# Mutating a minibinder against Spiroplasma SepF

The target is cell division protein SepF from Spiroplasma: MAAWWKIPKVSEKTETEALTTSNNPFISNKISSTFEEFSPKNYEDVEAIANALVLQKLVKLNLQNTVISDRRRIIDFLCGIAYVLNFDVKKNDIDVYEFKPNK

The starting minibinder, our first reference, is: SSADEKIDKVLKKFPKGLQKNYKIFLKAAMEAAGGSEDYEELAKIIEDEEKMDEILKKAGAPEEMRKEYKIHKNFLKVLAKKVFGS

Computed backbone of the complex, before any changes:
């Protein structure tokens, strides 16, 4: 499977940096370094994962137990969300992905 | 319309199938709000599953697409703010 989810963040080079407050001592530190892991069975299990991305959490997605027909739908959906919310998406293995908020 | 342009700009990086679905969902919320582009009003409409389901039915959305709206509801509120909140 191709690495098609390296989302080209056309705006992240210029716009995201202007709004970043990375030096805030209460927000930027060690609390967000632990991934929440999800292993959905089908597309209906995706709501909790989407909510985690909305909350800017680190997400590790394992689709290896997911119904095969739903895997493309899930990753398409979550990568679209990641694009809008300025996440980096990394494919670690076949059907294993990490979502990290950009800072 | 200018709303179409705003929506398309934000969704341009999405896979085409998702672009179509999100555009349908956002336009359904706008229709329920009388054409409003006020993202706070749209977010309230997006939260109203009964209104959204009725409008999506009228637009010809199958039941599976209407179930997807419910799964996407919290993200759609953020998306409305991203599209119309400038």

All structures and binding outcomes here are computed predictions, not measurements.

## Trial 1: K13→Q, H72→Y, V78→I

Problem: Binder K13 rests on target Y83 and binder V78 on target V54, while binder H72 hydrogen-bonds to target Y43 and touches F77. Would these mutations be a step backward?

Solution: Yes, predicted binding worsens, and the reference stays. No reliable pose emerges, though tyrosine may be too large for the histidine's place.

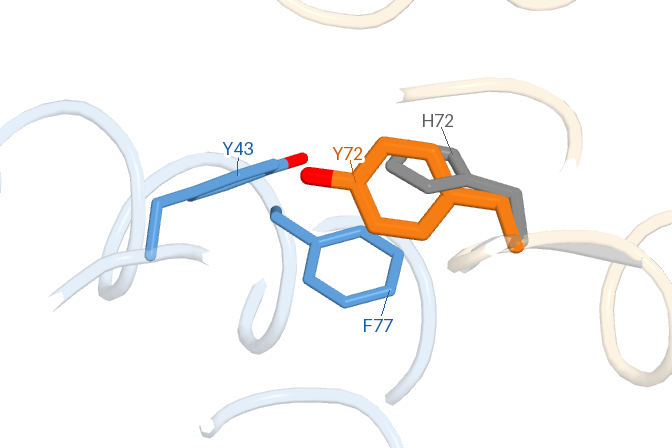
H72→Y is overlaid on the earlier pose near target Y43 and F77, with the old side chain gray, the new one orange and target residues blue. These views use one predicted model apiece and draw its polar contacts as dashes; the text counts only contacts that most of the models share.

## Trial 2: E68→D, I71→G, K82→N

Problem: In binder helix 5, E68 meets target Y43, I71 meets target Y43 and E47, and K82 meets target V84. Do shorter side chains bind better?

Solution: No, binding is predicted to be worse, and the pose is uncertain. Glycine removes a packing side chain and may loosen the helix.

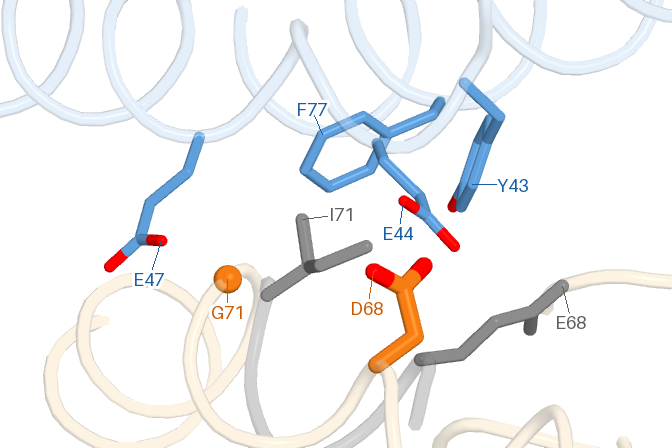
I71→G and E68→D are overlaid on the earlier pose near target Y43, E44, E47 and F77.

## Trial 3: L18→N, Y39→S, A80→V

Problem: L18, in binder helix 2, lies against target F77; binder Y39 and A80 make no lasting target contact. Does binding go down after these mutations?

Solution: No, predicted binding goes up, and this becomes the reference. Binder N18 only grazes target Y43 and F77, but binder F14 gains contact with target I81. Removing leucine may let the neighboring loop settle differently, although no single mutation can be credited.

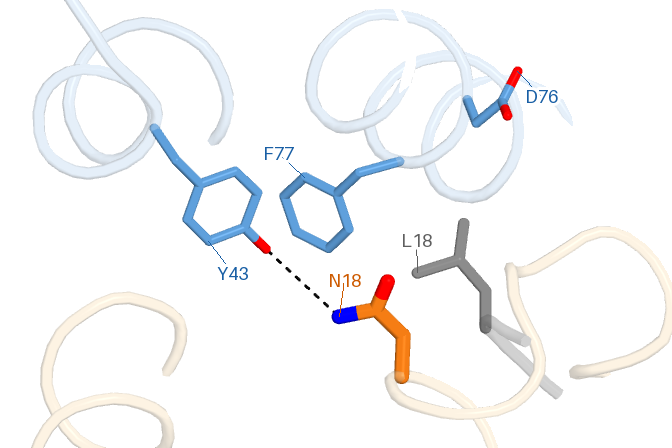
L18→N is shown with target Y43, D76 and F77.

## Trial 4: P15→A, N74→R, L79→T

Problem: The binder's loop residue P15 touches target D76, its N74 hydrogen-bonds to target N51, and its L79 touches target V84. Would these mutations set it back?

Solution: Yes, predicted binding worsens sharply, with no dependable pose. Arginine may be too long to reproduce asparagine's hydrogen bond.

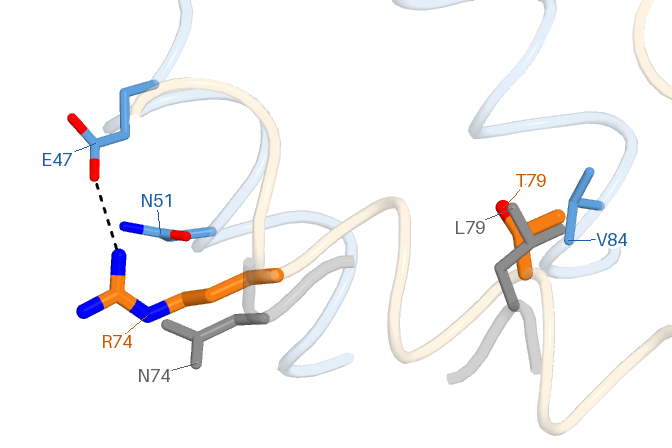
N74→R and L79→T are shown with target E47, N51 and V84.

## Trial 5: P15→A, Y22→N, K70→R

Problem: Binder P15 sits against target D76 and binder Y22 against target F77, while binder K70 brushes target E47. Does this variant bind better?

Solution: Yes, far better in the prediction, and it becomes the reference. Binder A15 keeps proline's contact, while N22 and R70 only skim the target. The binder's I71, N74 and F75 gain packing against target V46, N51 and F77 respectively, as some contacts with target V84 and L85 disappear.

Helix 5 may be seating more favorably. P15→A also appears in the failed trial 4, so its companions evidently matter.

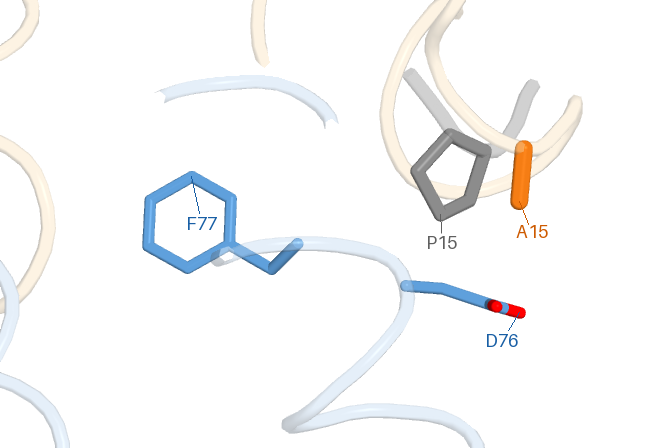
P15→A is shown with target D76 and F77.

## Trial 6: N18→R, I71→L, K82→N

Problem: Binder I71 nestles among target Y43, E44, V46 and E47; binder N18 and K82 touch target F77 and V84 respectively. Does binding drop with these mutations?

Solution: Yes, predicted binding drops steeply, and the pose is unresolved. Leucine is hydrophobic too, so its different branching may matter, but either companion mutation could be responsible.

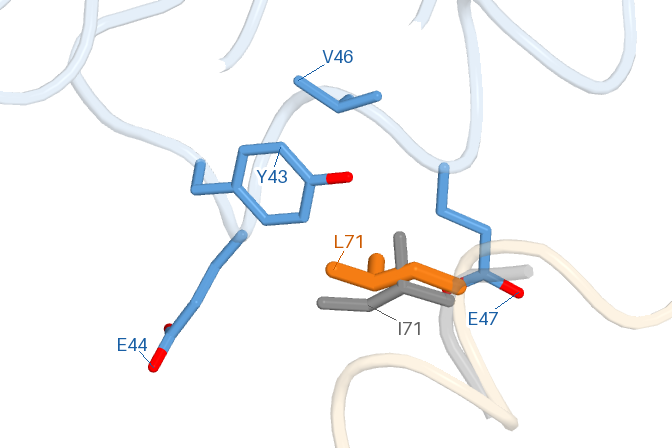
I71→L is overlaid on the earlier pose near target Y43, E44, V46 and E47.

## Trial 7: K12→E, K13→P, I71→T

Problem: Binder K13 rests on target Y83, which binder K12 only grazes. Binder I71 contacts target Y43, E44, V46 and E47. Would these mutations be a step backward?

Solution: Yes, a large one in predicted binding. Binder E12 has no stable contact, P13 retains target Y83, and T71 keeps only target V46 and E47. Elsewhere, the binder's loop loses target D76 and F77. These losses apparently outweigh gains at target V54, Y83 and V84; threonine may be too small and polar here.

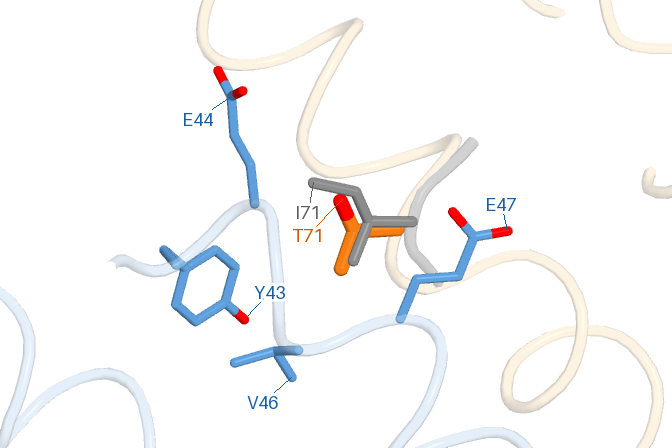
I71→T is shown with target Y43, E44, V46 and E47.

## Trial 8: V10→L, H72→K, V78→I

Problem: Binder H72 engages target Y43 and F77. Binder V10 grazes target Y83 and V84, and binder V78 grazes target V54 and L85. Do these mutations improve binding?

Solution: No, modelled binding is far worse, without a trustworthy pose. Charged, flexible lysine may replace histidine poorly beside two aromatic rings. However, V78→I is shared with trial 1 and could contribute to both losses.

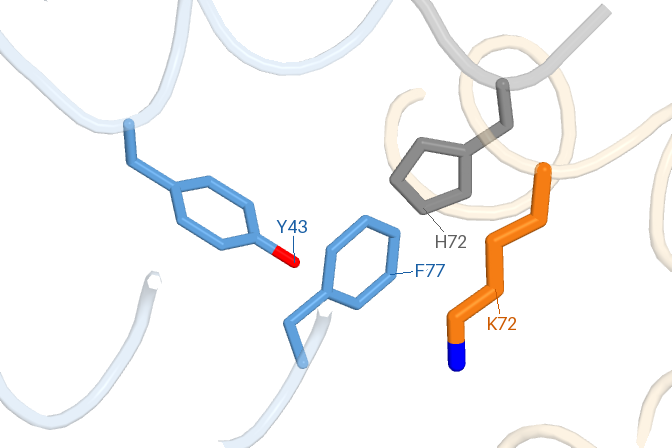
H72→K is shown with target Y43 and F77.

## Trial 9: K13→F, F14→K, F75→V

Problem: Binder K13 touches target Y83. Binder F14 covers target F77, G80 and V84, and binder F75 covers target F77, I81 and V84. Does binding fall after these mutations?

Solution: Yes, predicted binding falls a long way, and no clear pose remains. Removing both rings probably uncovers this hydrophobic patch, which lysine's charge would suit poorly.

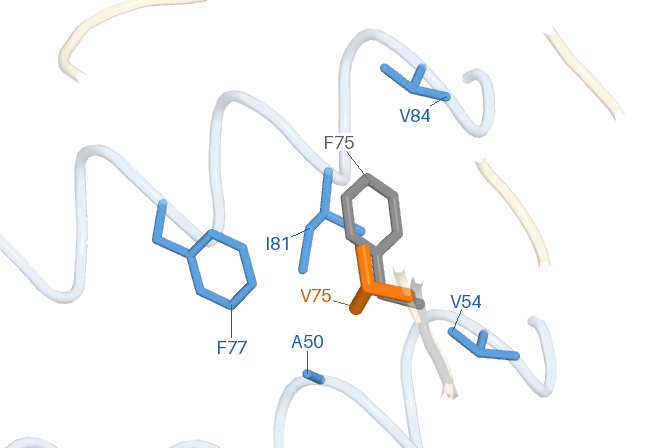
F75→V is overlaid on the earlier pose near target F77, I81 and V84.

## Trial 10: N21→E, F25→Y, I55→T

Problem: Binder N21 and F25 in helix 2, and I55 in helix 4, have no persistent target contact. Would mutating them set the binder back?

Solution: No, it is a predicted step forward and becomes the reference. Binder E21 forms a salt bridge with target R73. The binder's F14, E68 and R70 gain packing on target Y83, Y43 and E47 respectively, while several contacts with target F77 fade. Pairing opposite charges plausibly explains the gain, though the other two mutations may contribute.

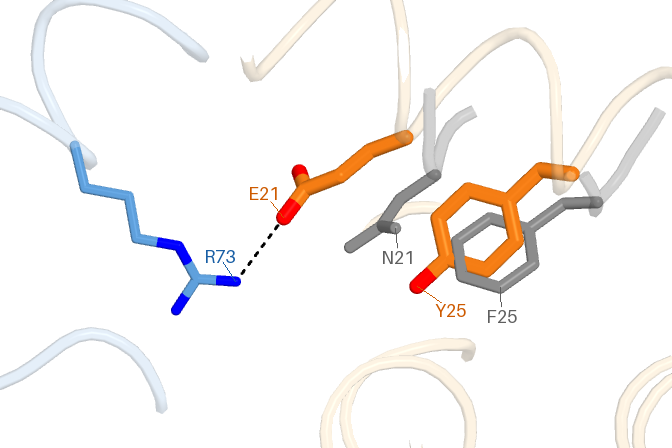
N21→E and F25→Y are shown with target R73.

## Trial 11: E68→Y, R70→K, N74→H

Problem: Binder E68 touches target Y43 and forms a salt bridge with R73. Binder R70 lies against target E47, and binder N74 hydrogen-bonds to target N51. Does this variant bind better?

Solution: No, predicted binding is much worse, with no settled pose. Tyrosine lacks the charge for the salt bridge, a likely part of the cost.

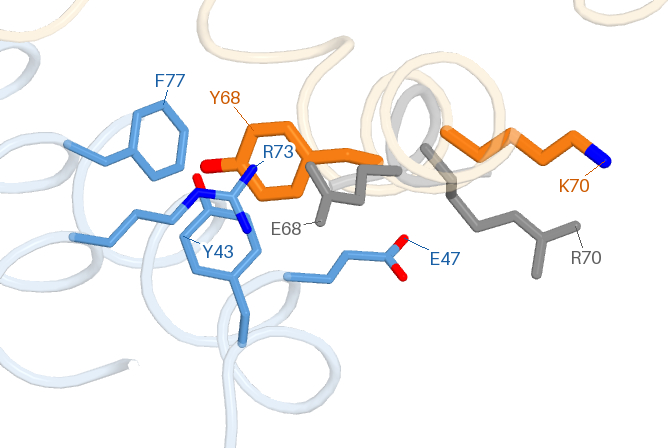
E68→Y and R70→K are overlaid on the earlier pose near target Y43, E47 and R73.

## Trial 12: E21→N, H72→N, N74→E

Problem: Binder E21, H72 and N74 make polar links to target R73, Y43 and N51 respectively. Does binding go down after these mutations?

Solution: Yes, computed binding goes far down. Binder N72 still touches target F77 and binder E74 target N51, but the salt bridge and both hydrogen bonds vanish, along with some packing elsewhere. Proximity apparently cannot replace matched polar groups.

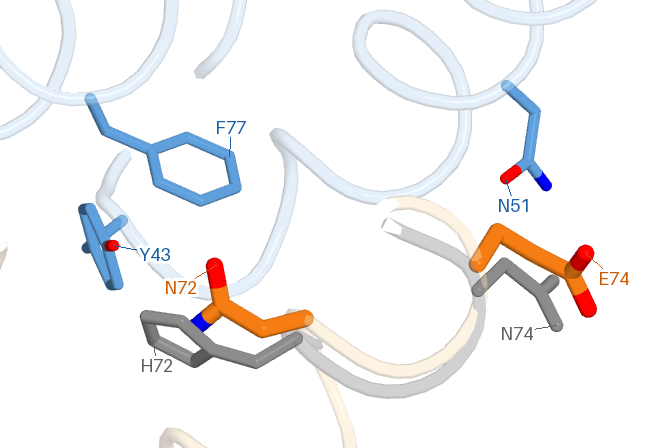
H72→N and N74→E are shown near target Y43, N51 and F77, with the old binder overlaid on the new pose.

## Trial 13: E68→N, R70→K, I71→D

Problem: Binder E68 engages target Y43 and R73, binder R70 meets target E47, and binder I71 covers target Y43, V46 and E47. Would these mutations be a step backward?

Solution: Yes, predicted binding worsens greatly, leaving the pose in doubt. Aspartate would trade hydrophobic packing for a negative charge near target E47, probably causing repulsion.

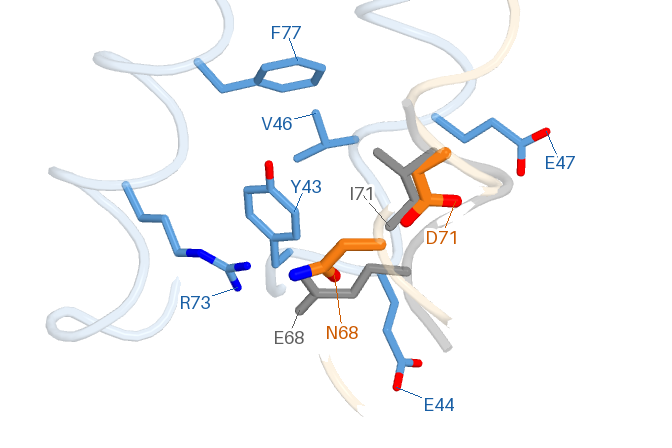
I71→D and E68→N are overlaid on the earlier pose near target Y43, V46, E47 and R73.

## Trial 14: F14→M, N18→D, R70→N

Problem: Binder F14 covers target G80, Y83 and V84; binder N18 skims target D76, F77 and G80; binder R70 meets target E47. Do these mutations improve binding?

Solution: No, predicted binding is about the same, so the reference stays. Binder M14 retains target G80 and V84, binder D18 packs against target F77 and hydrogen-bonds to its backbone, and binder N70 only brushes target E47. The new bond may offset two losses: binder H72's hydrogen bond to target Y43 and binder K82's contact with target V84.

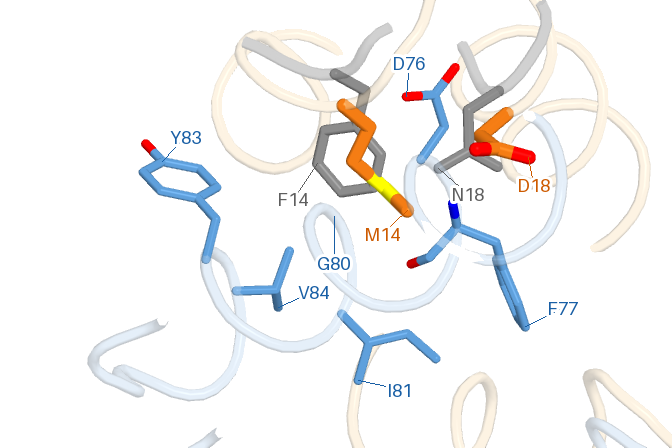
F14→M and N18→D are shown with target F77, G80, Y83 and V84.

## Trial 15: E68→Q, V78→F, K82→Y

Problem: Binder E68 engages target Y43 and R73, while binder V78 and K82 touch target L85 and V84 respectively. Does binding decline with these mutations?

Solution: Yes, predicted binding declines severely, and the binder cannot be placed reliably. Glutamine removes a paired charge, and two bulky rings may crowd the end of helix 5.

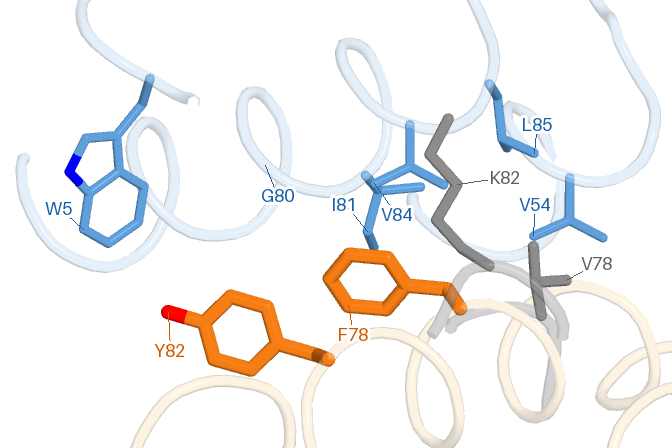
V78→F and K82→Y are shown with target V54, V84 and L85.

## Trial 16: K13→I, F14→Y, R70→T

Problem: Binder K13 touches target Y83, binder F14 covers target G80, Y83 and V84, and binder R70 meets target E47. Would these mutations set the binder back?

Solution: Yes, modelled binding is far worse, and the pose shifts. Binder I13 and Y14 pack only against target Y83, binder T70 hardly reaches target E47, and binder A15 loses target D76. Tyrosine's hydroxyl may fit poorly on the nonpolar surface around target G80.

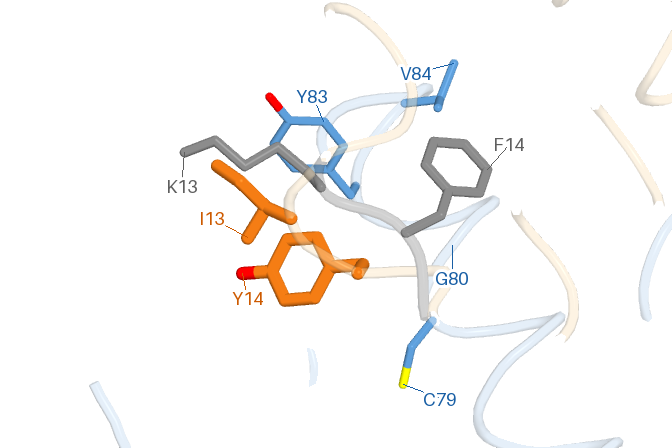
F14→Y and K13→I are shown with target C79, G80, Y83 and V84.

## Trial 17: K13→I, N18→W, N74→S

Problem: Binder K13 touches target Y83, binder N18 skims target D76, F77 and G80, and binder N74 hydrogen-bonds to target N51. Does this variant bind better?

Solution: No, it is predicted to bind far worse. Yet binder W18 reaches target Y43, R73, D76 and F77, binder I13 adds target G80, and binder S74 keeps the hydrogen bond. Binder F14 loses target Y83, but the contacts do not explain so large a decline.

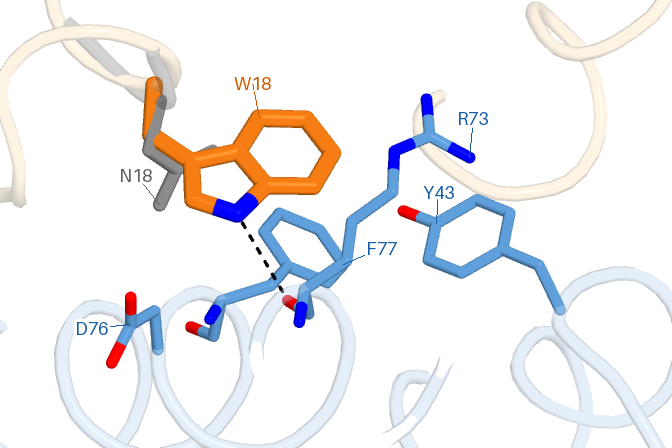
N18→W is shown near target Y43, R73, D76 and F77, with the old binder overlaid on the new pose.

## Trial 18: F14→L, I71→F, L79→E

Problem: Binder F14 covers target G80, Y83 and V84; binder I71 covers target Y43, V46 and E47; binder L79 grazes target V84. Does binding go down after these mutations?

Solution: Yes, predicted binding plunges, with no convincing pose. Binder positions 14 and 71 stay hydrophobic, so shape may matter, or the new charge near target V84 may be costly.

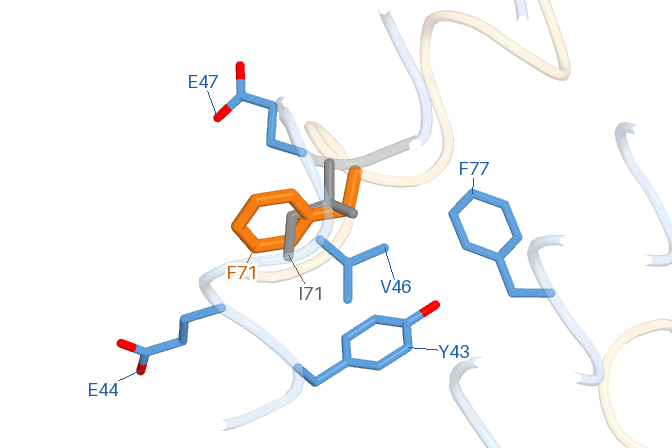
I71→F is overlaid on the earlier pose near target Y43, V46, E47 and F77.

## Trial 19: K13→Y, F75→I, K82→I

Problem: Binder K13 touches target Y83, binder F75 covers target I81 and V84, and binder K82 meets target V84. Would these mutations be a step backward?

Solution: Yes, predicted binding worsens greatly, and the binder moves. Its Y13 touches target Y83 and V84, its I75 target Y43, V46 and F77, and its I82 target V54 and I81. Binder F14 trades target Y83 and V84 for F77 and I81. The altered hydrophobic face may favor a poorer alignment.

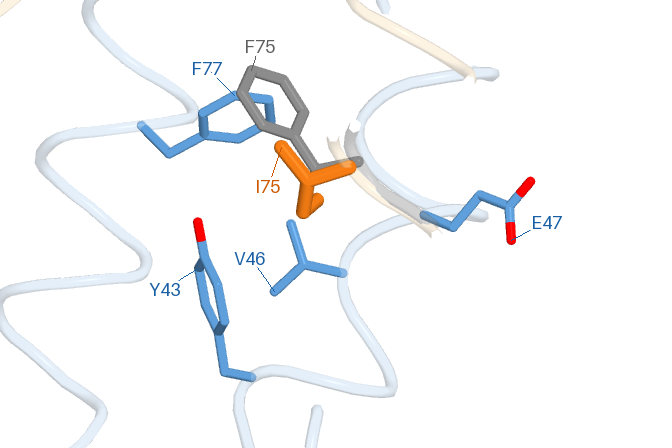
F75→I is shown near target Y43, V46, E47 and F77, with the old binder overlaid on the new pose.

## What SepF wants from a binder

The best design comes from trial 10 and is predicted to bind far better than the start, with a confidently modelled interface. It carries P15→A, L18→N, N21→E, Y22→N, F25→Y, Y39→S, I55→T, K70→R and A80→V.

Its sequence is: SSADEKIDKVLKKFAKGNQKENKIYLKAAMEAAGGSEDSEELAKIIEDEEKMDETLKKAGAPEEMRKEYRIHKNFLKVLVKKVFGS

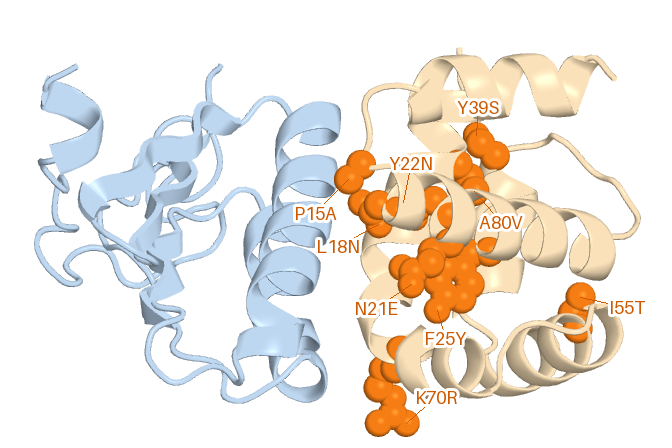
The final complex shows the target in pale blue and the binder in pale orange, with side chains that differ from the start as orange spheres.

Because mutations come in groups, individual preferences are inferences. The predictions favor a closely fitted hydrophobic center on the binder: isoleucine at 71 against target Y43, V46 and E47, phenylalanine at 75 against target I81 and V84, and phenylalanine, or perhaps methionine, at 14 over target G80 and V84.

Around that center, they favor binder glutamates at 21 and 68 paired with target R73, histidine at 72 beside target Y43 and F77, and asparagine at 74 bonded to target N51. Binder K13, A15, R70, V78 and K82 line the edges, and a small polar residue suits position 18.

The predictions argue against reshaping binder positions 71 and 75, putting charge into the hydrophobic center, removing the acids facing target R73, or adding bulk at binder positions 18 and 78. They favor keeping the central side chains and adjusting their surroundings.